Interviewer: The target is ribosomal protein eL31 from a Thermoproteota archaeon: MSEFRDTLGKDSDEGYLTLRLGRIVREKYPPKKRAARTVKLVEAEVRRRMRLDDEYVVRIDPELNELIWSRGAGNPPRLLRIYVKVDREEKVVNVGPSR

The starting nanobody, numbered sequentially, is: QVQLAESGGGLVQAGGSLRLSCAASGRTSDIVQMGWFRQAPGKERDFVAGINWRTGRTYYADSVKGRFTITRDNYKNTLYLQMDSLKPEDTAVYYCKGRVRTGGPGLYYDVWGQGTLVTVSS

Folding the sequences together gives this model.
């Protein structure tokens, strides 16, 4: 239970989020577009859960991008556990893979 | 690709003012954020001020609020830092930084200028 709980709260600048994107991606997008759309949905969901306005840039770590694409365009991970770090000075949110 | 070039550094007495410039060239339409950082001898490079390139909204480190003003000129693709009420602790090499869109969603790279030295004497 606690291992899979999101640790990112309103008073925290970093922590983990668990994203379940597999059903939405498969239902809405053809196989060739699924990985690209998964990356886009990660950004949107981080922005939504953190209540980020448009002043923040959501930066996807290249390692996370590679993970999403690792099995080809048609087979992104259905479940992603990500690490999120908010830099309130630079107005950037860094999003990377969780181990 | 984007290149950044700073100018305007120099020697100034405490209480004085300087204006730094950062000219951006290349694919400047891909810039999403710009900002100023500074590095004093023996210290880490610290954030000073930033601006969202789309909205024009500005944000500042606590140590410079009320004394420094970041602005931009979209026609010249130039970022400015007006530094007023300068203190000896403002002495540093000042760097311009840009965050630039590349590839797909969420993919950005950072570009830095060469730096310009600001020395504030007491």
């Amino acid at each position: 239970m606690s291992e899979f709980r999101d640790t990112l709260g309103k008073d925290s600048d970093e922590g983990y989020l668990t994203l379940r994107l597999g059903r939405i991606v498969r239902e809405k997008y053809p196989p060739k577009k699924r990985a690209a759309r998964t990356v886009k949905l990660v950004e949107a969901e981080v922005r939504r859960r953190m209540r980020l306005d448009d002043e923040y840039v959501v930066r996807i770590d290249p390692e996370l991008n590679e993970l999403i694409w690792s099995r080809g365009a048609g087979n992104p991970p259905r479940l992603l556990r990500i690490y999120v770090k908010v830099d309130r000075e630079e107005k950037v949110v860094n999003v990377g893979p969780s181990r | 690709q984007v290149q950044l070039a700073e100018s305007g550094g120099g020697l100034v007495q405490a209480g004085g003012s300087l204006r730094l410039s950062c000219a951006a060239s290349g694919r400047t339409s891909d810039i999403v954020q710009m900002g100023w950082f500074r590095q004093a001898p023996g210290k880490e490079r610290d954030f000073v001020a930033g601006i969202n390139w789309r909205t024009g909204r500005t944000y500042y480190a606590d140590s410079v609020k009320g004394r420094f003003t970041i602005t931009r000129d979209n026609y010249k693709n130039t970022l400015y830092l007006q530094m007023d009420s300068l203190k000896p602790e403002d002495t540093a090499v000042y760097y311009c930084k840009g965050r630039v869109r590349t590839g797909g969603p969420g993919l950005y790279y950072d570009v830095w200028g060469q730096g310009t030295l600001v020395t504030v004497s007491s």

Where does it sit?

Designer: Across the target's Val57–Ile60 strand, between helices carrying Lys40 and Asn65 and acidic loops carrying Glu55 and Glu90. Structures and effects on binding all come from computation, with nothing measured. Each mutant is compared with the working design, which stays the same until I name a replacement.

Interviewer: Take Q33R in CDR1. Gln33 touches target Val57 and hydrogen-bonds to the backbone of Glu90 and Lys91.

Designer: Predicted binding is much weaker, with no reliable placement. Arginine may be hard to accommodate in these surroundings, with binder Lys97 and Arg99 already engaging target Glu90.

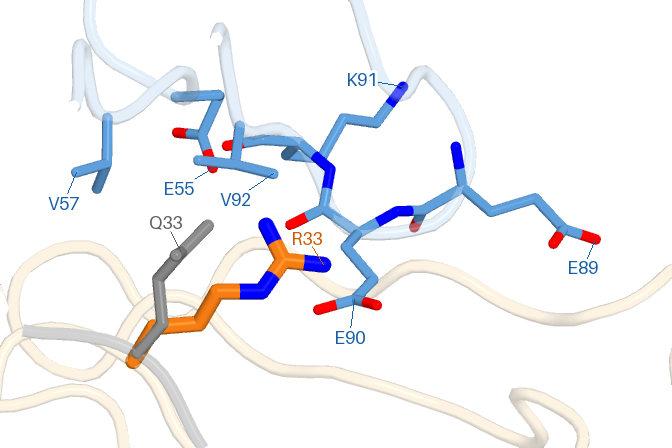
Q33R near target Val57, Glu90 and Lys91, with the old side chain gray, the new orange and the target blue. Only one of the repeated predictions is pictured each time, with dashes for its possible hydrogen bonds; the text counts only contacts that most of the models share.

Interviewer: What about N52Y+Y59F+G106D? Asn52 and Gly106 hydrogen-bond to the target backbone at Glu55 and Ile60, respectively; Tyr59 lies against target residues 89–91.

Designer: They are predicted to diminish binding sharply. The pose is uncertain, and no single change can be blamed.

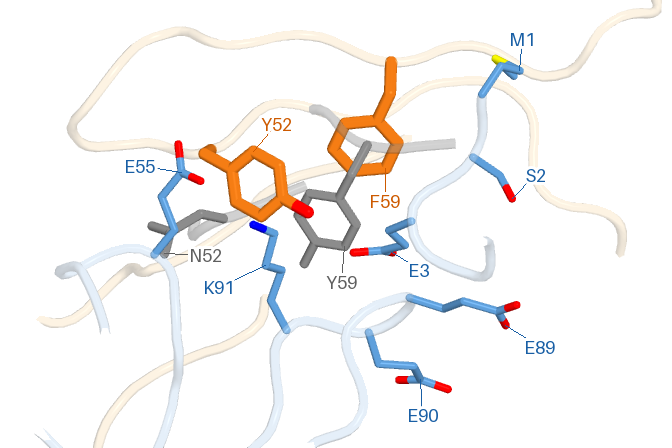
N52Y and Y59F near target Glu55, Glu90 and Lys91.

Interviewer: And L107Q in CDR3, where leucine rests against target Ile60 and Asn65?

Designer: Predicted binding falls steeply, without a dependable pose. This version of the interface may rely on leucine's hydrophobic contact.

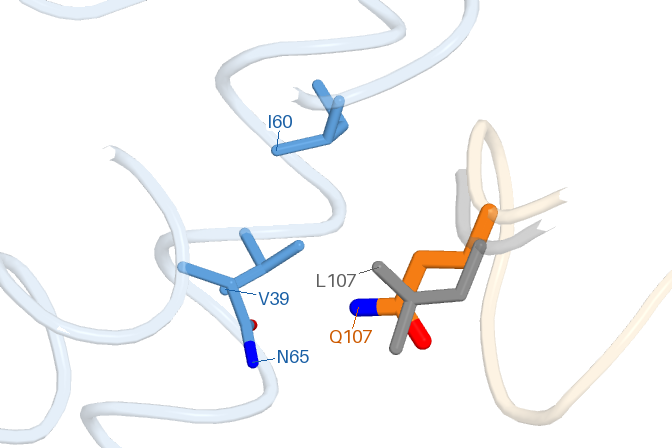
L107Q beside target Val39, Ile60 and Asn65.

Interviewer: Consider R57K+P105R+Y108H. Arg57 forms a salt bridge with target Glu55, Pro105 touches target Lys40, and Tyr108 covers target Val57 and Arg59.

Designer: Predicted binding is far weaker and the placement unresolved. Arginine near target Lys40 could be repelled, though that change isn't isolated.

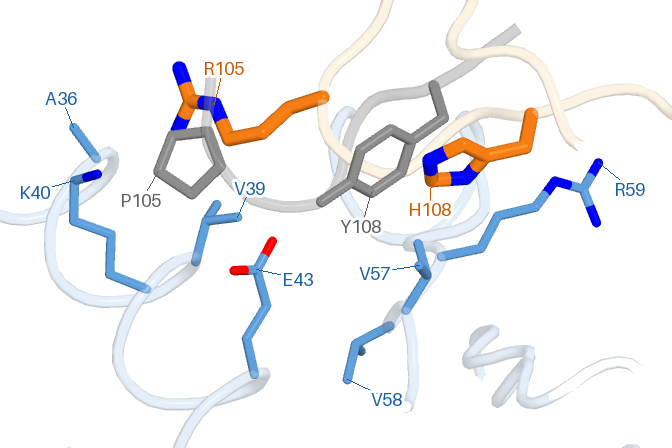
Y108H and P105R near target Lys40, Val57 and Arg59.

Interviewer: What of T55D+R57N+L107F? Thr55 and Arg57 both bond to target Glu55, while Leu107 meets target Ile60 and Asn65.

Designer: The set is predicted to diminish binding greatly, leaving no trustworthy pose. Adding an acid and removing a base beside a glutamate plausibly contributes.

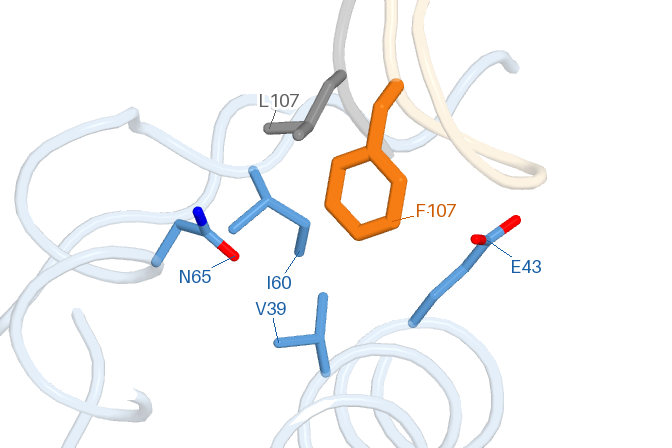
L107F near target Ile60 and Asn65.

Interviewer: R54Y replaces the CDR2 arginine that pairs with target Asp54.

Designer: Much weaker binding is predicted, with no settled placement. Tyrosine cannot make that salt bridge, which may matter in the starting arrangement.

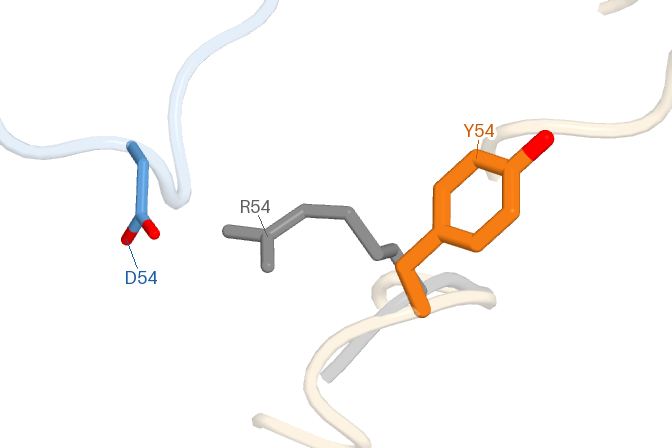
R54Y beside target Asp54.

Interviewer: How about P105K+G106A+Y109Q? Pro105 meets target Lys40, Gly106 bonds to target Ile60, and Tyr109 grazes target Arg59.

Designer: Predicted binding drops heavily, and the pose is unclear. Replacing proline and glycine together might reshape CDR3.

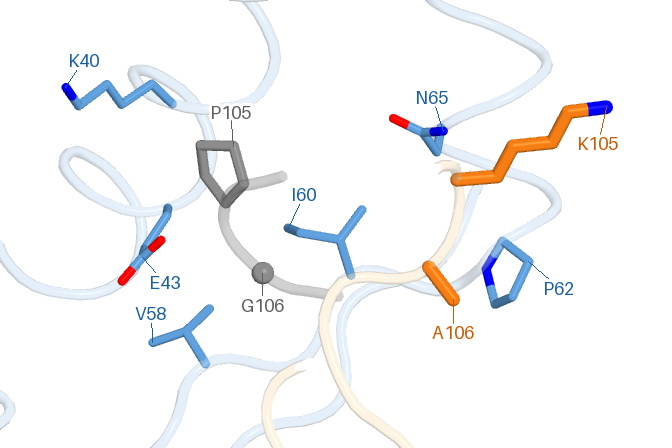
G106A and P105K near target Lys40 and Ile60.

Interviewer: T55V removes the hydroxyl from Thr55, which hydrogen-bonds to target Glu55.

Designer: Predicted binding is far weaker. Valine leans on target Asp54 instead, and binder Arg54 loses its salt bridge there. This acidic loop probably prefers a polar neighbor.

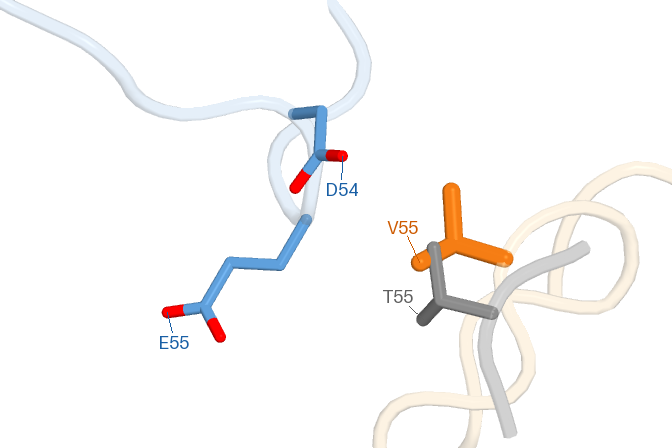
T55V beside target Asp54 and Glu55.

Interviewer: What happens with Q33R+R99L+G103P? Gln33 contacts target Val57, Glu90 and Lys91. Arg99 pairs with target Glu90 and touches Val92, but lies near the positive Arg59. Gly103 has no lasting contact.

Designer: This is predicted to boost binding and becomes the working design. Arg33 hydrogen-bonds to the target backbone at Glu55, Glu90 and Lys91, Leu99 settles against target Val57 and Arg59, and Pro103 makes no consistent contact. Binder Asn52 and Tyr59 now hydrogen-bond to target Glu55, while binder Arg54 and Arg57 lose their salt bridges.

Q33R alone lowered predicted binding, so its companions matter. Removing Arg99 may relieve repulsion and make room for Arg33, and proline may stiffen the loop, but their shares can't be separated.

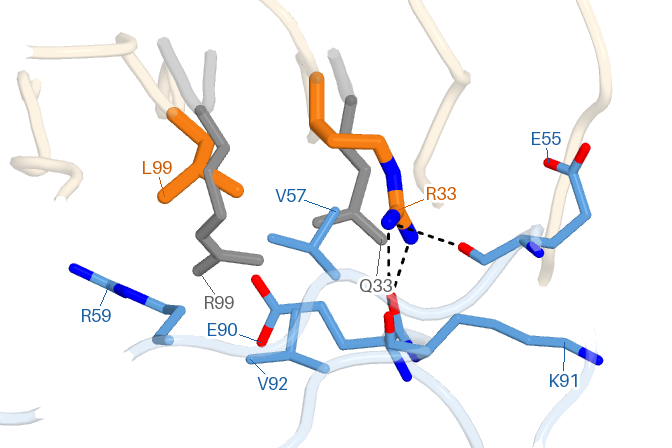
Q33R and R99L among target Glu55, Val57, Arg59 and Glu90.

Interviewer: From there, Y59L+L99Y+Y108V? Tyr59 contacts target Glu55 and Lys91; Leu99 and Tyr108 both cover target Val57 and Arg59.

Designer: Predicted binding is much weaker, with no convincing pose. Losing the Tyr59 hydrogen bond and reshaping the strand contacts could both contribute.

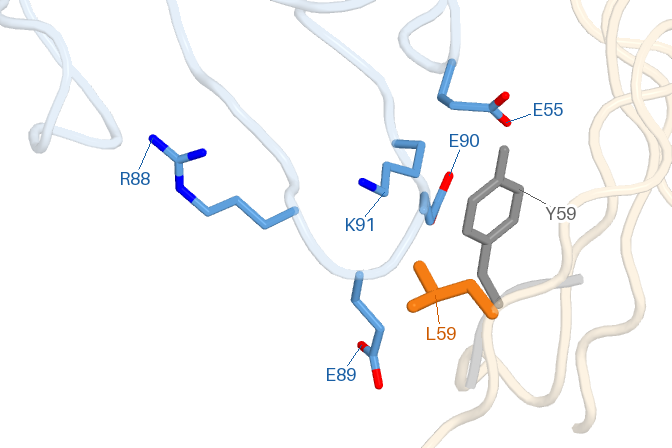
Y59L near target Glu55 and Lys91.

Interviewer: What does L107Q do in this background? Leucine still touches target Ile60 and Asn65.

Designer: Predicted binding is stronger, making this the working design. Gln107 stays against target Asn65 and hydrogen-bonds to the backbone of Ile60, although binder Arg33 loses its bond to target Lys91. The same change hurt the starting design, so the intervening changes perhaps position CDR3 to use the amide.

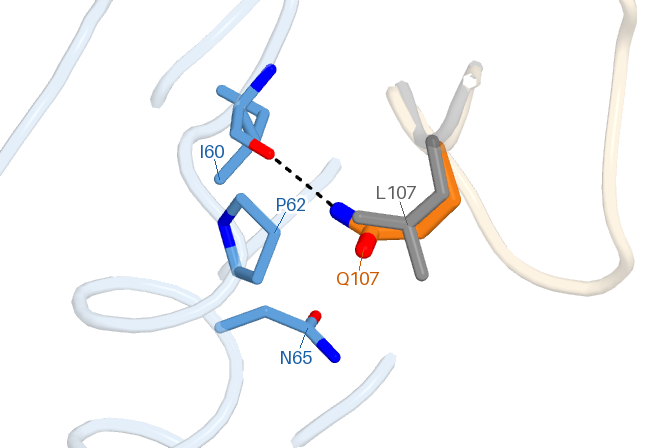
L107Q beside target Ile60, Pro62 and Asn65.

Interviewer: And N52I+L99N+G106L? Asn52 bonds to target Glu55, Leu99 covers target Val57 and Arg59, and Gly106 pairs with target Ile60's backbone.

Designer: Together they are predicted to diminish binding severely, and placement is uncertain. A lost hydrogen bond, reduced hydrophobic contact and crowding at 106 are all candidates.

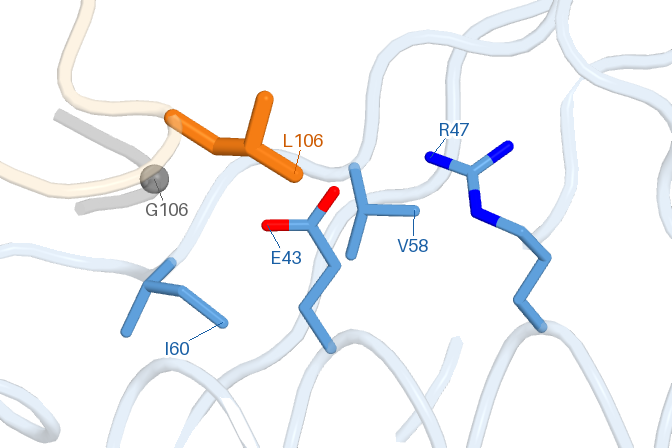
G106L near target Glu43, Val58 and Ile60.

Interviewer: Y109D puts an acid where tyrosine only brushes target Arg59.

Designer: Predicted binding is essentially unchanged, so it isn't kept. Aspartate also just skims that arginine, forming no salt bridge. Binder Arg33 and Tyr108 regain hydrogen bonds to target Lys91 and Arg59, without evident benefit.

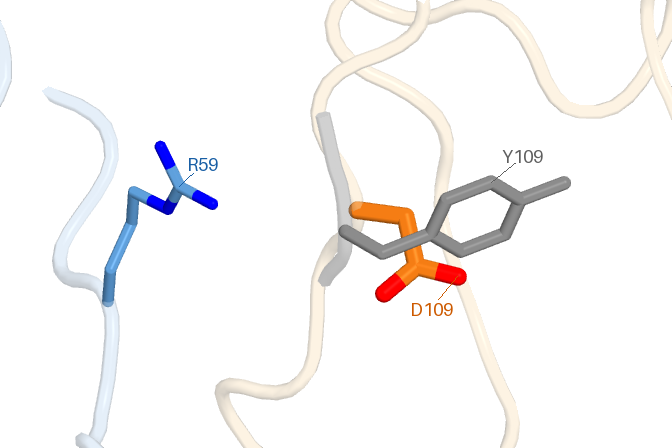
Y109D near target Arg59.

Interviewer: Y108F takes the hydroxyl off the ring lying over target Val57 and Arg59.

Designer: Predicted binding holds about level, and tyrosine stays. Phenylalanine covers the same residues, suggesting that the hydroxyl is dispensable.

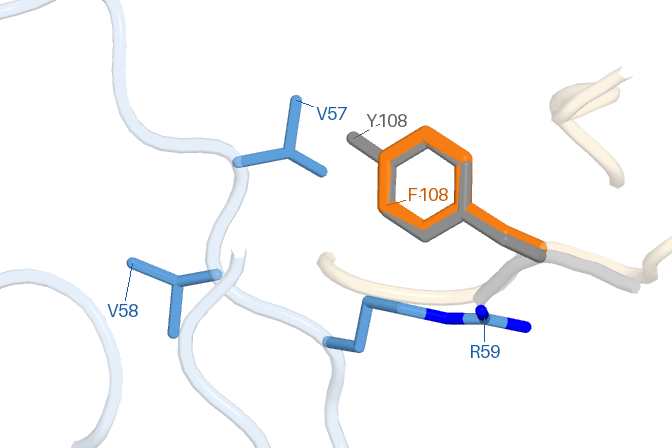
Y108F beside target Val57, Val58 and Arg59.

Interviewer: What about Q107T? Glutamine bonds to target Ile60's backbone and touches Asn65.

Designer: Predicted binding is weaker. Threonine scarcely reaches either residue; though polar, it is probably too short for the hydrogen bond.

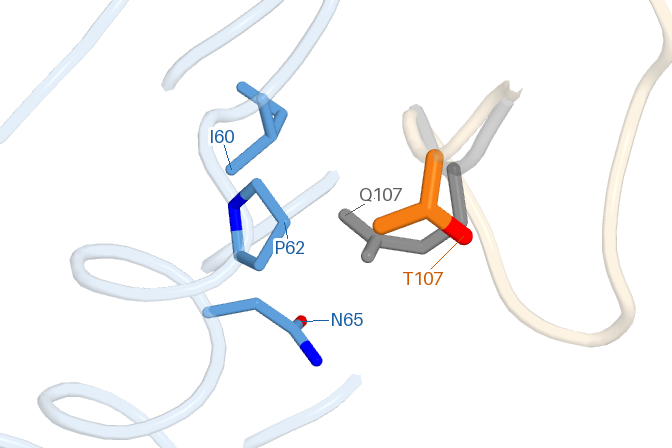
Q107T near target Ile60 and Asn65.

Interviewer: Take N52G+P105I+Y108I. Asn52 bonds to target Glu55, Pro105 rests on target Val39 and Lys40, and Tyr108 covers target Val57 and Arg59.

Designer: A large loss of binding is predicted. Gly52 and Ile105 make no lasting contact. Ile108 keeps both partners, but binder Leu99 slips off target Arg59. The interface seems to loosen in several places.

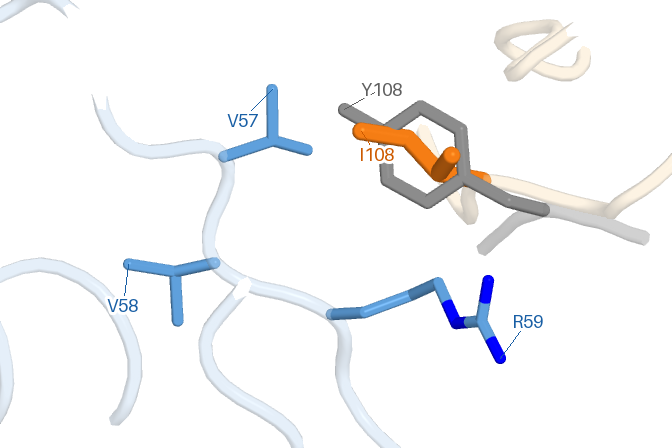
Y108I beside target Val57 and Arg59.

Interviewer: How does N52S+Y59S+L99R fare? Asn52 and Tyr59 hydrogen-bond to target Glu55, and Leu99 lies against target Val57 and Arg59.

Designer: Predicted binding is far weaker, with no reliable pose. The serines may fall short of the glutamate, and arginine at 99 could bring back repulsion with target Arg59.

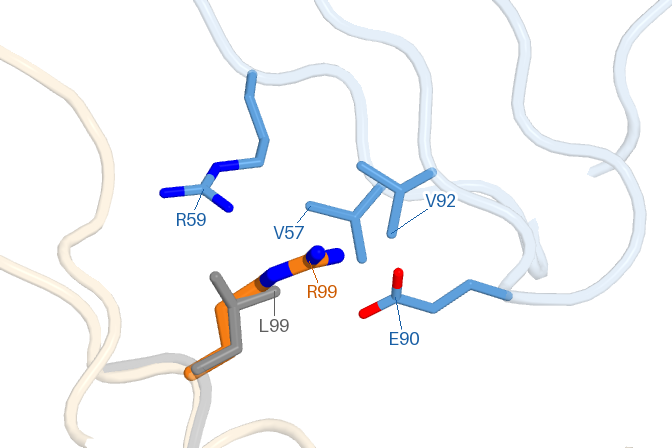
L99R near target Val57, Arg59 and Glu90.

Interviewer: P105D swaps the proline resting on target Val39 and Lys40 for an acid.

Designer: It is predicted to diminish binding sharply. Aspartate finds no steady partner, even in that lysine, and binder Gly106 loses its backbone bond to target Ile60. Proline probably holds the loop in shape for that pairing.

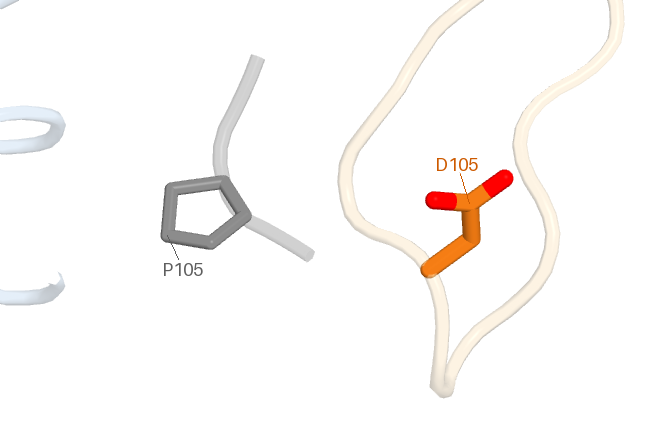
P105D, with the earlier binder laid onto the new pose.

Interviewer: And L99Y alone, replacing the leucine against target Val57 and Arg59?

Designer: Predicted binding is much weaker. Tyrosine touches and hydrogen-bonds to target Glu90 instead. That bond apparently cannot make up for leaving the strand.

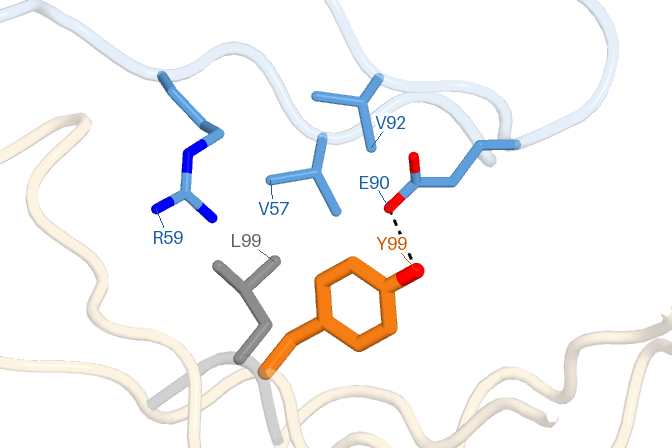
L99Y among target Val57, Arg59 and Glu90.

Interviewer: Which design comes out best overall?

Designer: The one carrying Q33R+R99L+G103P+L107Q, with a confidently modelled interface and far stronger predicted binding than the start: QVQLAESGGGLVQAGGSLRLSCAASGRTSDIVRMGWFRQAPGKERDFVAGINWRTGRTYYADSVKGRFTITRDNYKNTLYLQMDSLKPEDTAVYYCKGLVRTPGPGQYYDVWGQGTLVTVSS

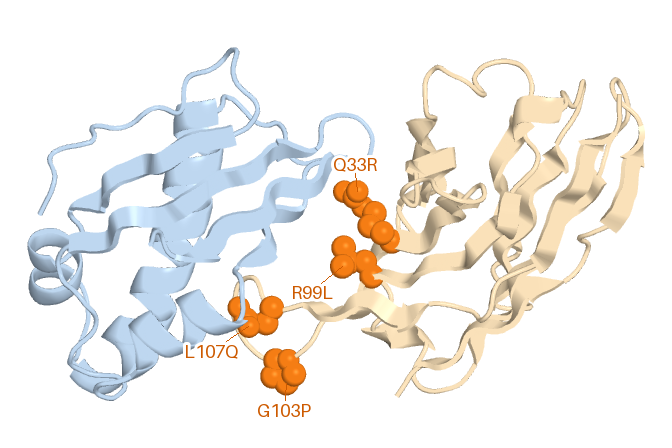
The final complex, with the target pale blue, the binder pale orange and the changed side chains as orange spheres.

Interviewer: What does this target want from a binder?

Designer: The predictions favor nonpolar cover over target Val57 and Arg59, from leucine at binder position 99 and an aromatic ring at 108, with binder Asp110 supplying the countercharge. At target Ile60, they favor backbone hydrogen bonds from binder Gly106 and Gln107, with Pro105 beside them against the helix.

Target Glu55 suits polar partners: binder Asn52, Tyr59 and Arg33. Target Glu90 meets binder Lys97 and the framework's Phe37 and Phe47, although those positions are untested.

The predictions disfavor tyrosine at 99, an acid at 105, a short side chain at 107 and, in the starting design, R54Y or T55V. Context matters too: Arg33 and Gln107 are favored only in designs that also carry Leu99 and Pro103.